# Designing a minibinder for an SCP domain-containing protein from Chengkuizengella

Target sequence: MKKGDTLTSKKSSFQQYQYIQSDTYIPDEFEFEVFFLTNEQRVSNKLTPLTLNANISNVANIKSKDMLINQYFDHTSPTYGSPFDMMKSFGLNYRAAAENIAAGQNTPAKVVNGWMNSSGHRANILSSSYTQIGVGYYYGSNSNYRHYWTQQFLTPFSS

Starting binder: MRRVTYTMLLGEEEDENGRRRQLLLFIREEVDDDGRRRRYSYLSLVETDENGNTTWTLLEKTYEE

Co-folded model of the target and the binder:
């Protein structure tokens, strides 16, 4: 062997980024699938797809958990108030916002299909008033519906 | 049915203001009782602002059997 050991530090963007990427928000698989299916509906209706926002998803997840833990199904929380009160108290800013909730459906496809078959829920999904979405899912076997789903839509104030 | 979900980082850049842009695949693999495999891959642009807030924008979906 004519050559001594040469250590080549090669940076593969694929492998290196996998090992050092610890702070990236990764959505829950059901929450991500609801986000995807919602955007499929929007694109099919010639609308711009929404951007998933981790901060909105956090609030939506807390709403789903709140409905399960406190045994209610309503836009108004006994703890957090209206959806708009809740979003504001968690630091979300917006010039337009909306919420869809569901309980009992055990798959993302069922919940999105259910919303699309309800005129009020469908209007929120197909609105041109929003640019961002968050999705919350919470499961608990000790509850009336077990599966709780929240979609929150907003357009932030322009910076 | 057996289901596995994972992510793959394809590329990353960070600007001088601390804003980060990543290309990520969100992958769901399913194996049904007949042993047939299905793979759903969702390519996304993932952006993190200078305050740490993260957004996901879908770019492409692929399906394989």

All structures and binding effects here are computed, not measured, and may be mistaken.

## Round 1: L58V, K61Y

Is the L58V, K61Y variant a stronger binder than the parent sequence?

Result: No, it is predicted to be far weaker. In the binder's fourth strand, L58 rests against target F32, F35 and F36, while the shorter valine reaches F35 and P49. Y61 meets target V43, giving up lysine's F36 contact and E40 salt bridge. Either loss could matter.

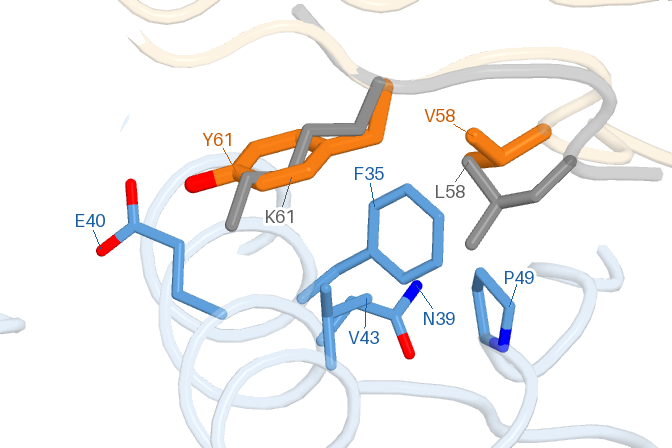
L58V and K61Y near target F35, E40, V43 and P49, with old side chains gray, new ones orange and target residues blue. Dashes in these pictures mark polar contacts in a single prediction; a bond that most other predictions lack is treated as absent in the text.

## Round 2: R3G, L10I, L24K, F26R

Judge this variant: does binding drop?

Result: Yes, predicted binding drops sharply, and no reliable pose emerges. Glycine cannot form R3's salt bridge to target E29. Binder positions 24 and 26 bring charge toward the nonpolar target I26 and F32, a plausible mismatch.

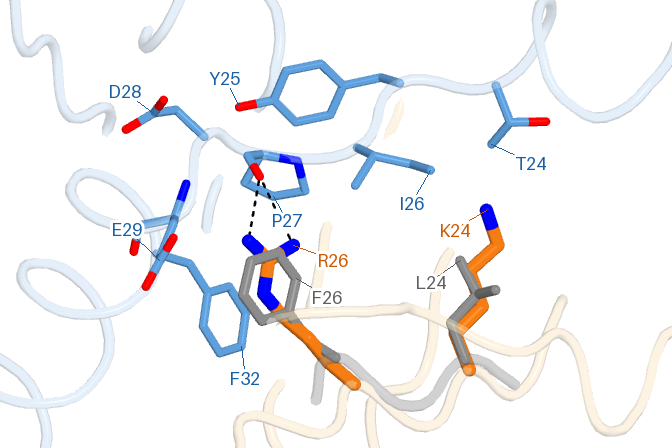
F26R and L24K near target I26, P27 and F32.

## Round 3: R20K, F26Y, Y42W, L58V

Is this variant an improvement over the parent sequence?

Result: No, it is a large predicted step backward, with no dependable placement. Binder F26, Y42 and L58 all touch target F32 in the parent, so reshaping them together may spoil the fit. R20K also alters the salt-bridge partner of target D23.

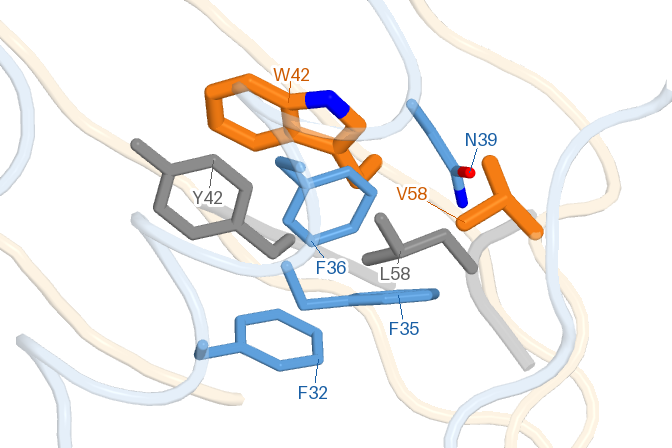
L58V and Y42W beside target F32, F35 and F36.

## Round 4: L10V, E60G

Should I prioritize L10V, E60G when choosing binders to make?

Result: Yes, predicted binding rises, and this becomes the parent sequence. Binder L10 only grazes target S13 and F14, while V10, E60 and G60 make no lasting contact. The pose moves, but the contacts do not explain the gain.

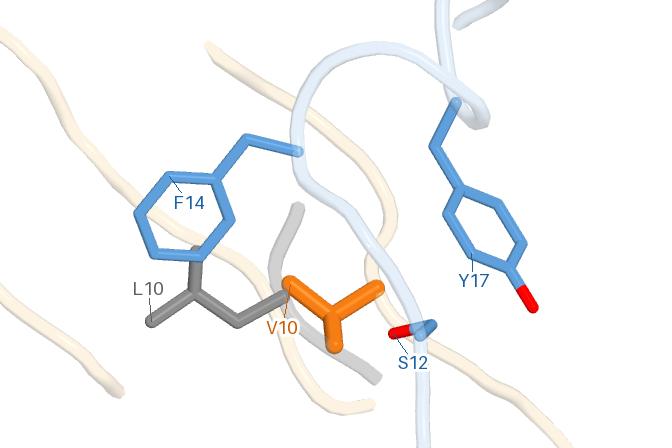
L10V near target S12, F14 and Y17.

## Round 5: T5I, E12D, N53D, W56Y

Claim: this variant and the parent sequence bind about equally. True or false?

Result: False; the variant is predicted to bind worse. Binder Y56 keeps tryptophan's contacts with target P27, F32 and L52 but loses Y25 and I26. Binder D53 hydrogen-bonds to target N55 but no longer to target N53. Binder I5 still touches target E29, and position 12 contributes little contact. No single cause is isolated.

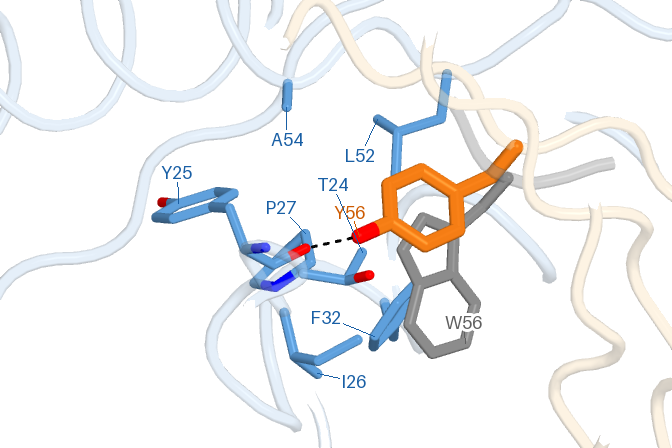
W56Y among target Y25, I26, P27, F32 and L52.

## Round 6: T7F, N53D

Is the T7F, N53D variant a stronger binder than the parent sequence?

Result: No, it is predicted to be weaker. In the binder's first strand, F7 keeps the contact with target I26 and adds F32. Binder D53 again loses the hydrogen bond to target N53. That loss, or extra negative charge against an acidic surface, may outweigh the added packing.

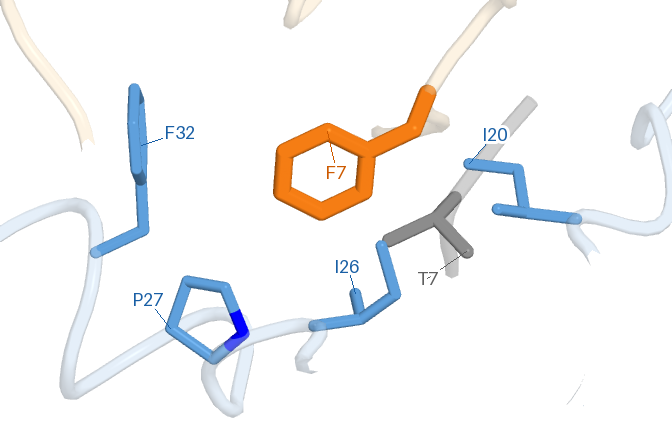
T7F beside target I26, P27 and F32.

## Round 7: L9P, V10L

Judge the L9P, V10L variant: does binding drop?

Result: Yes, it drops steeply in the prediction. Neither new residue holds the target, and the old ones hardly do. Proline lacks a backbone NH and may distort the first strand. As the pose moves, binder W56 loses its hydrogen bond to the target Y25 backbone.

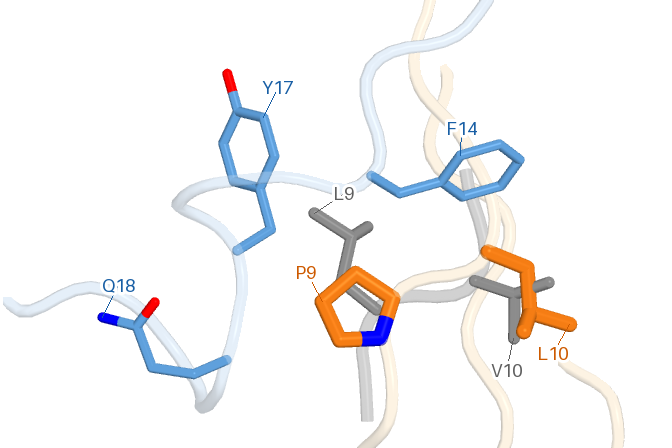
L9P and V10L near target F14, Y17 and Q18.

## Round 8: R20Q, F26M

Is R20Q, F26M an improvement over the parent sequence?

Result: No, it is predicted to be a major step backward. In the second strand, neutral Q20 loses arginine's salt bridge to target D23 and hydrogen bond to T24. M26 keeps target F32 but loses E29, and its flexible chain may fit less snugly than a ring.

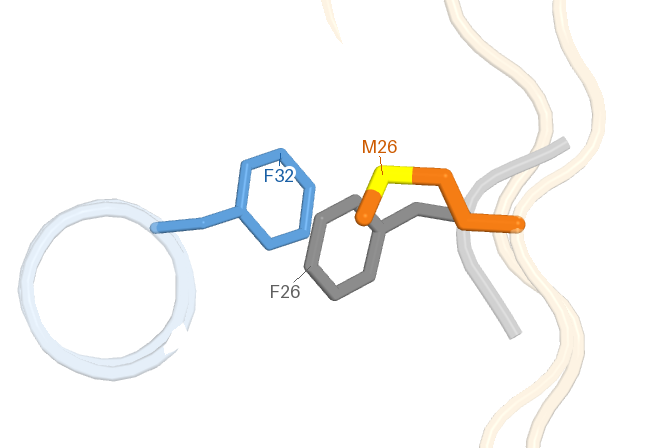
F26M beside target F32.

## Round 9: Q22Y, K61A

Should I prioritize Q22Y, K61A?

Result: No, predicted binding falls. Binder Y22 trades a hydrogen bond to target T24 for contacts with I20 and the Q21 backbone. A61, like lysine, touches target F36. Binder R20 also loses T24 and L58 loses F32, so the shifted pose may be responsible.

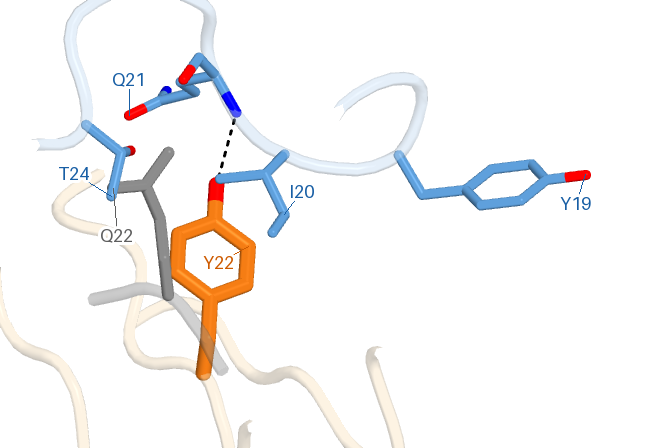
Q22Y near target I20, Q21 and T24.

## Round 10: L25I, T55I

Claim: L25I, T55I and the parent sequence bind about equally. True or false?

Result: False; the variant is computed to bind much worse. Binder position 25 stays clear of the target. Binder T55 lies against the target strand at T51 and N53, while I55 keeps only N53. These polar neighbors may suit threonine's hydroxyl better.

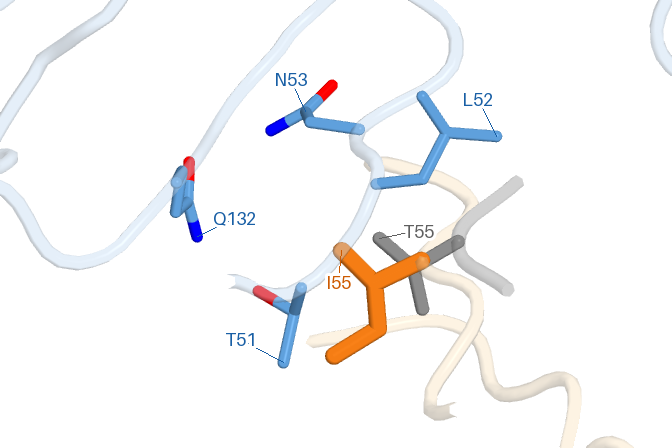
T55I beside target T51, L52 and N53.

## Round 11: L9V, L45F

Is the L9V, L45F variant a stronger binder than the parent sequence?

Result: No, it is predicted to be much weaker, and its pose is uncertain. Binder L9 only brushes target I20, and L45 makes no lasting contact. The interface offers no explanation, though the binder's own fold could be disturbed.

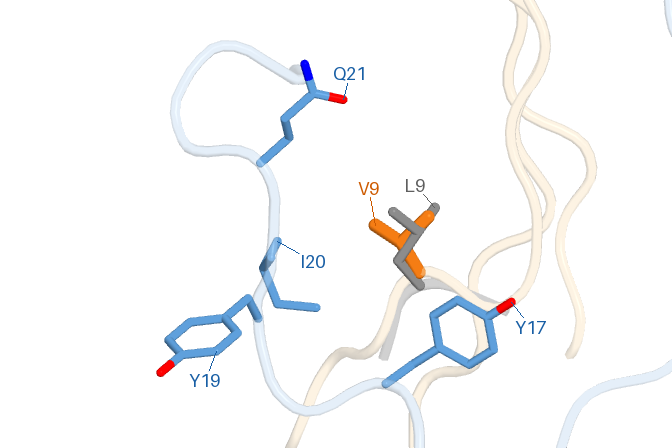
L9V, laid onto the earlier pose, near target Y17, I20 and Q21.

## Round 12: L24V, Y42D

Judge the L24V, Y42D variant: does binding drop?

Result: Yes, modelled binding drops. Binder position 24 moves from skimming target T24 and I26 to touching I20. In the third strand, D42 still meets target F32 and F36, but a small, charged group probably suits those rings less than tyrosine does.

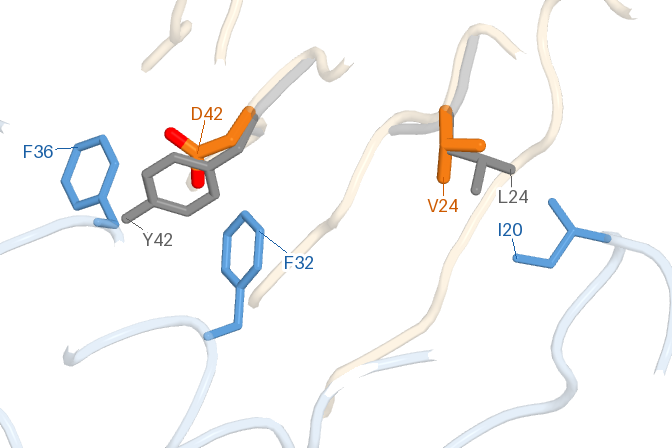
Y42D and L24V near target I20, F32 and F36.

## Round 13: T7R, M8R, L9I, W56Y

Is this variant an improvement over the parent sequence?

Result: Yes, it is a predicted improvement, in a different pose, and becomes the parent. Where T7 touches target I26, R7 forms a salt bridge with E29, hydrogen-bonds to the P27 backbone and lies along F32. Arginine's long chain and charged tip suit this mixed surface and may explain the gain, although no variant isolates it. Binder R8 and I9 make no lasting contact, and Y56 keeps target P27, F32 and L52 while losing Y25 and I26.

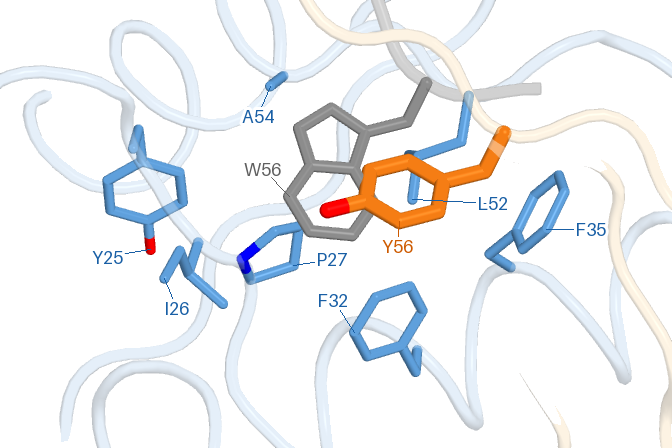
W56Y among target P27, F32 and L52.

## Round 14: T54V, Y56W

Should I prioritize T54V, Y56W?

Result: No, predicted binding falls sharply. Both binder positions keep their backbone hydrogen bonds, to target A54 and L52 respectively, and V54 adds contact with Y25. The larger W56 gains no new partner. Binder R7 loses target P27 and F32 as the pose moves, which may be the cost.

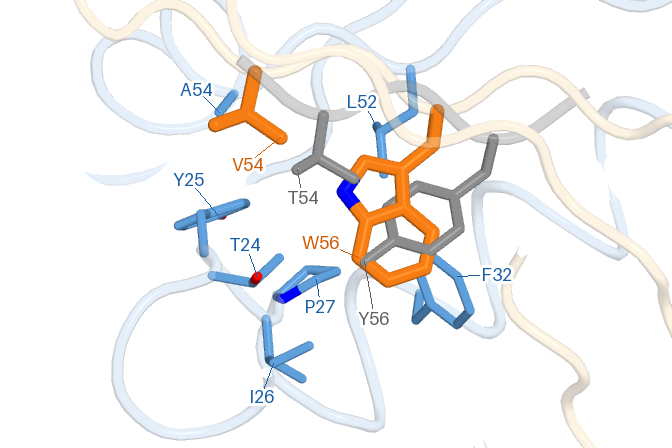
Y56W and T54V near target Y25, F32, L52 and A54.

## Round 15: R7F, T54D

Claim: R7F, T54D and the parent sequence bind about equally. True or false?

Result: False; the variant is expected to bind worse. Binder F7 touches target I26 and F32 but cannot reproduce arginine's bonds to E29 and P27. D54 adds a hydrogen bond to the target Y25 backbone, which apparently does not compensate.

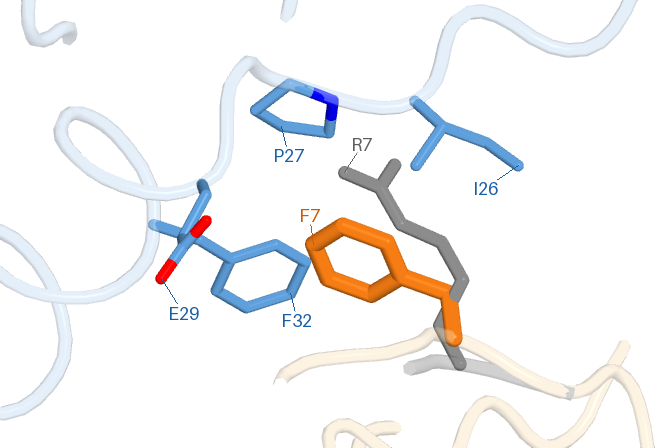
R7F near target I26, P27, E29 and F32.

## Round 16: G11I, T48I

Is the G11I, T48I variant a stronger binder than the parent sequence?

Result: Yes, it is predicted to be stronger and becomes the parent. Binder I11 stays off the target and I48 only grazes Q21, so the effect is probably indirect, perhaps through isoleucine's preference for strands. The first strand repositions: binder Y6 now meets target E29, F30 and E33, while R8 takes over from R7 at P27 and F32.

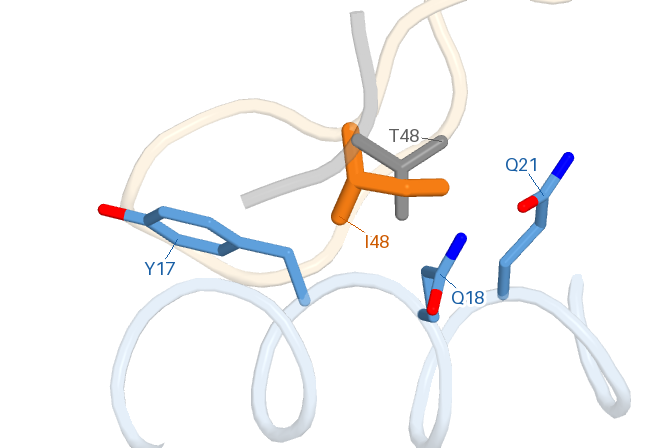
T48I near target Y17, Q18 and Q21.

## Round 17: R8H, R28H, Y42K, D49G

Judge this variant: does binding drop?

Result: Yes, predicted binding drops. Binder H8 trades arginine's contacts with target P27, E29 and F32 for I26, and H28 loses the E33 salt bridge. Shorter and mostly neutral, histidine likely suits these glutamates poorly. K42 pairs with target E33 but loses tyrosine's hydrogen bond to E40. Binder position 49 stays off the target.

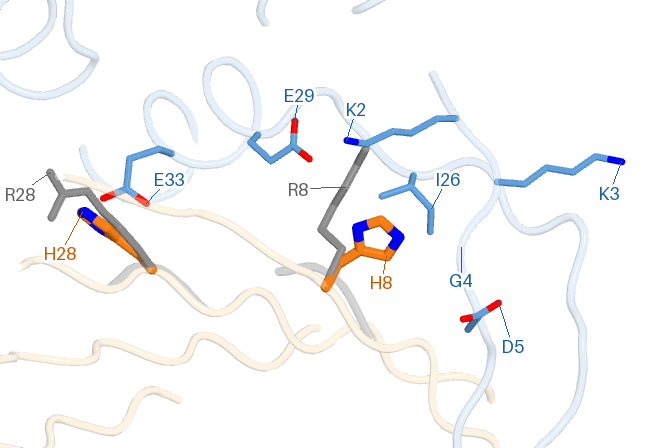
R8H and R28H near target I26, E29 and E33.

## Round 18: F26S, L58F

Is F26S, L58F an improvement over the parent sequence?

Result: No, it is a predicted step backward. Binder F58 extends beyond target F36 to F35, N39 and P49. The small S26 keeps F36 but gives up E29 and F32, and losing that central ring probably outweighs the new contacts.

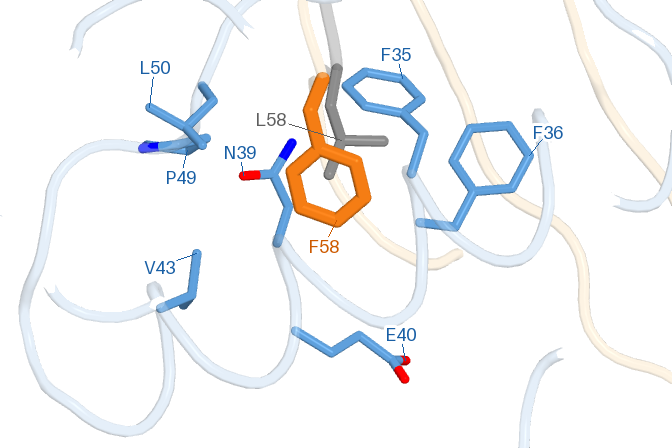
L58F among target F35, F36, N39 and P49.

## The resulting design

The best design comes from round 16 and carries T7R, M8R, L9I, L10V, G11I, T48I, W56Y and E60G. It is predicted to bind far better than the starting binder, with a confidently modelled interface.

Final sequence: MRRVTYRRIVIEEEDENGRRRQLLLFIREEVDDDGRRRRYSYLSLVEIDENGNTTYTLLGKTYEE

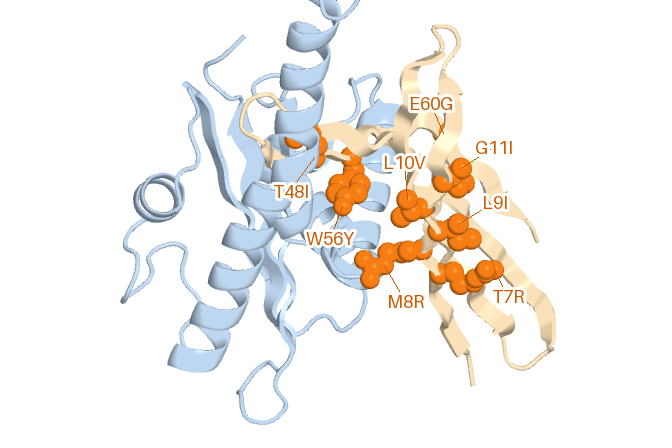
The final complex, with the target pale blue, the binder pale orange and side chains that differ from the start as orange spheres.

## What this target wants

The predictions favor aromatic and nonpolar side chains over target F32 and F36, supplied by binder L24, F26, Y42, Y56 and L58. Around that patch, they favor long, positive side chains: binder R8 at target E29, R28 at E33 and K61 at E40. Binder Y6 and Y42 add hydrogen bonds to target E33 and E40.

The binder's fourth strand provides another anchor. Its T54 and Y56 pair backbone to backbone with target A54 and L52, while T55 and T57 meet the polar target T51.

The predictions disfavor variants that replace binder F26, put charge at position 42 or aspartate at 53, remove arginines facing target acids, or place proline in the first strand. Because every round combines substitutions, these single-position preferences remain inferences.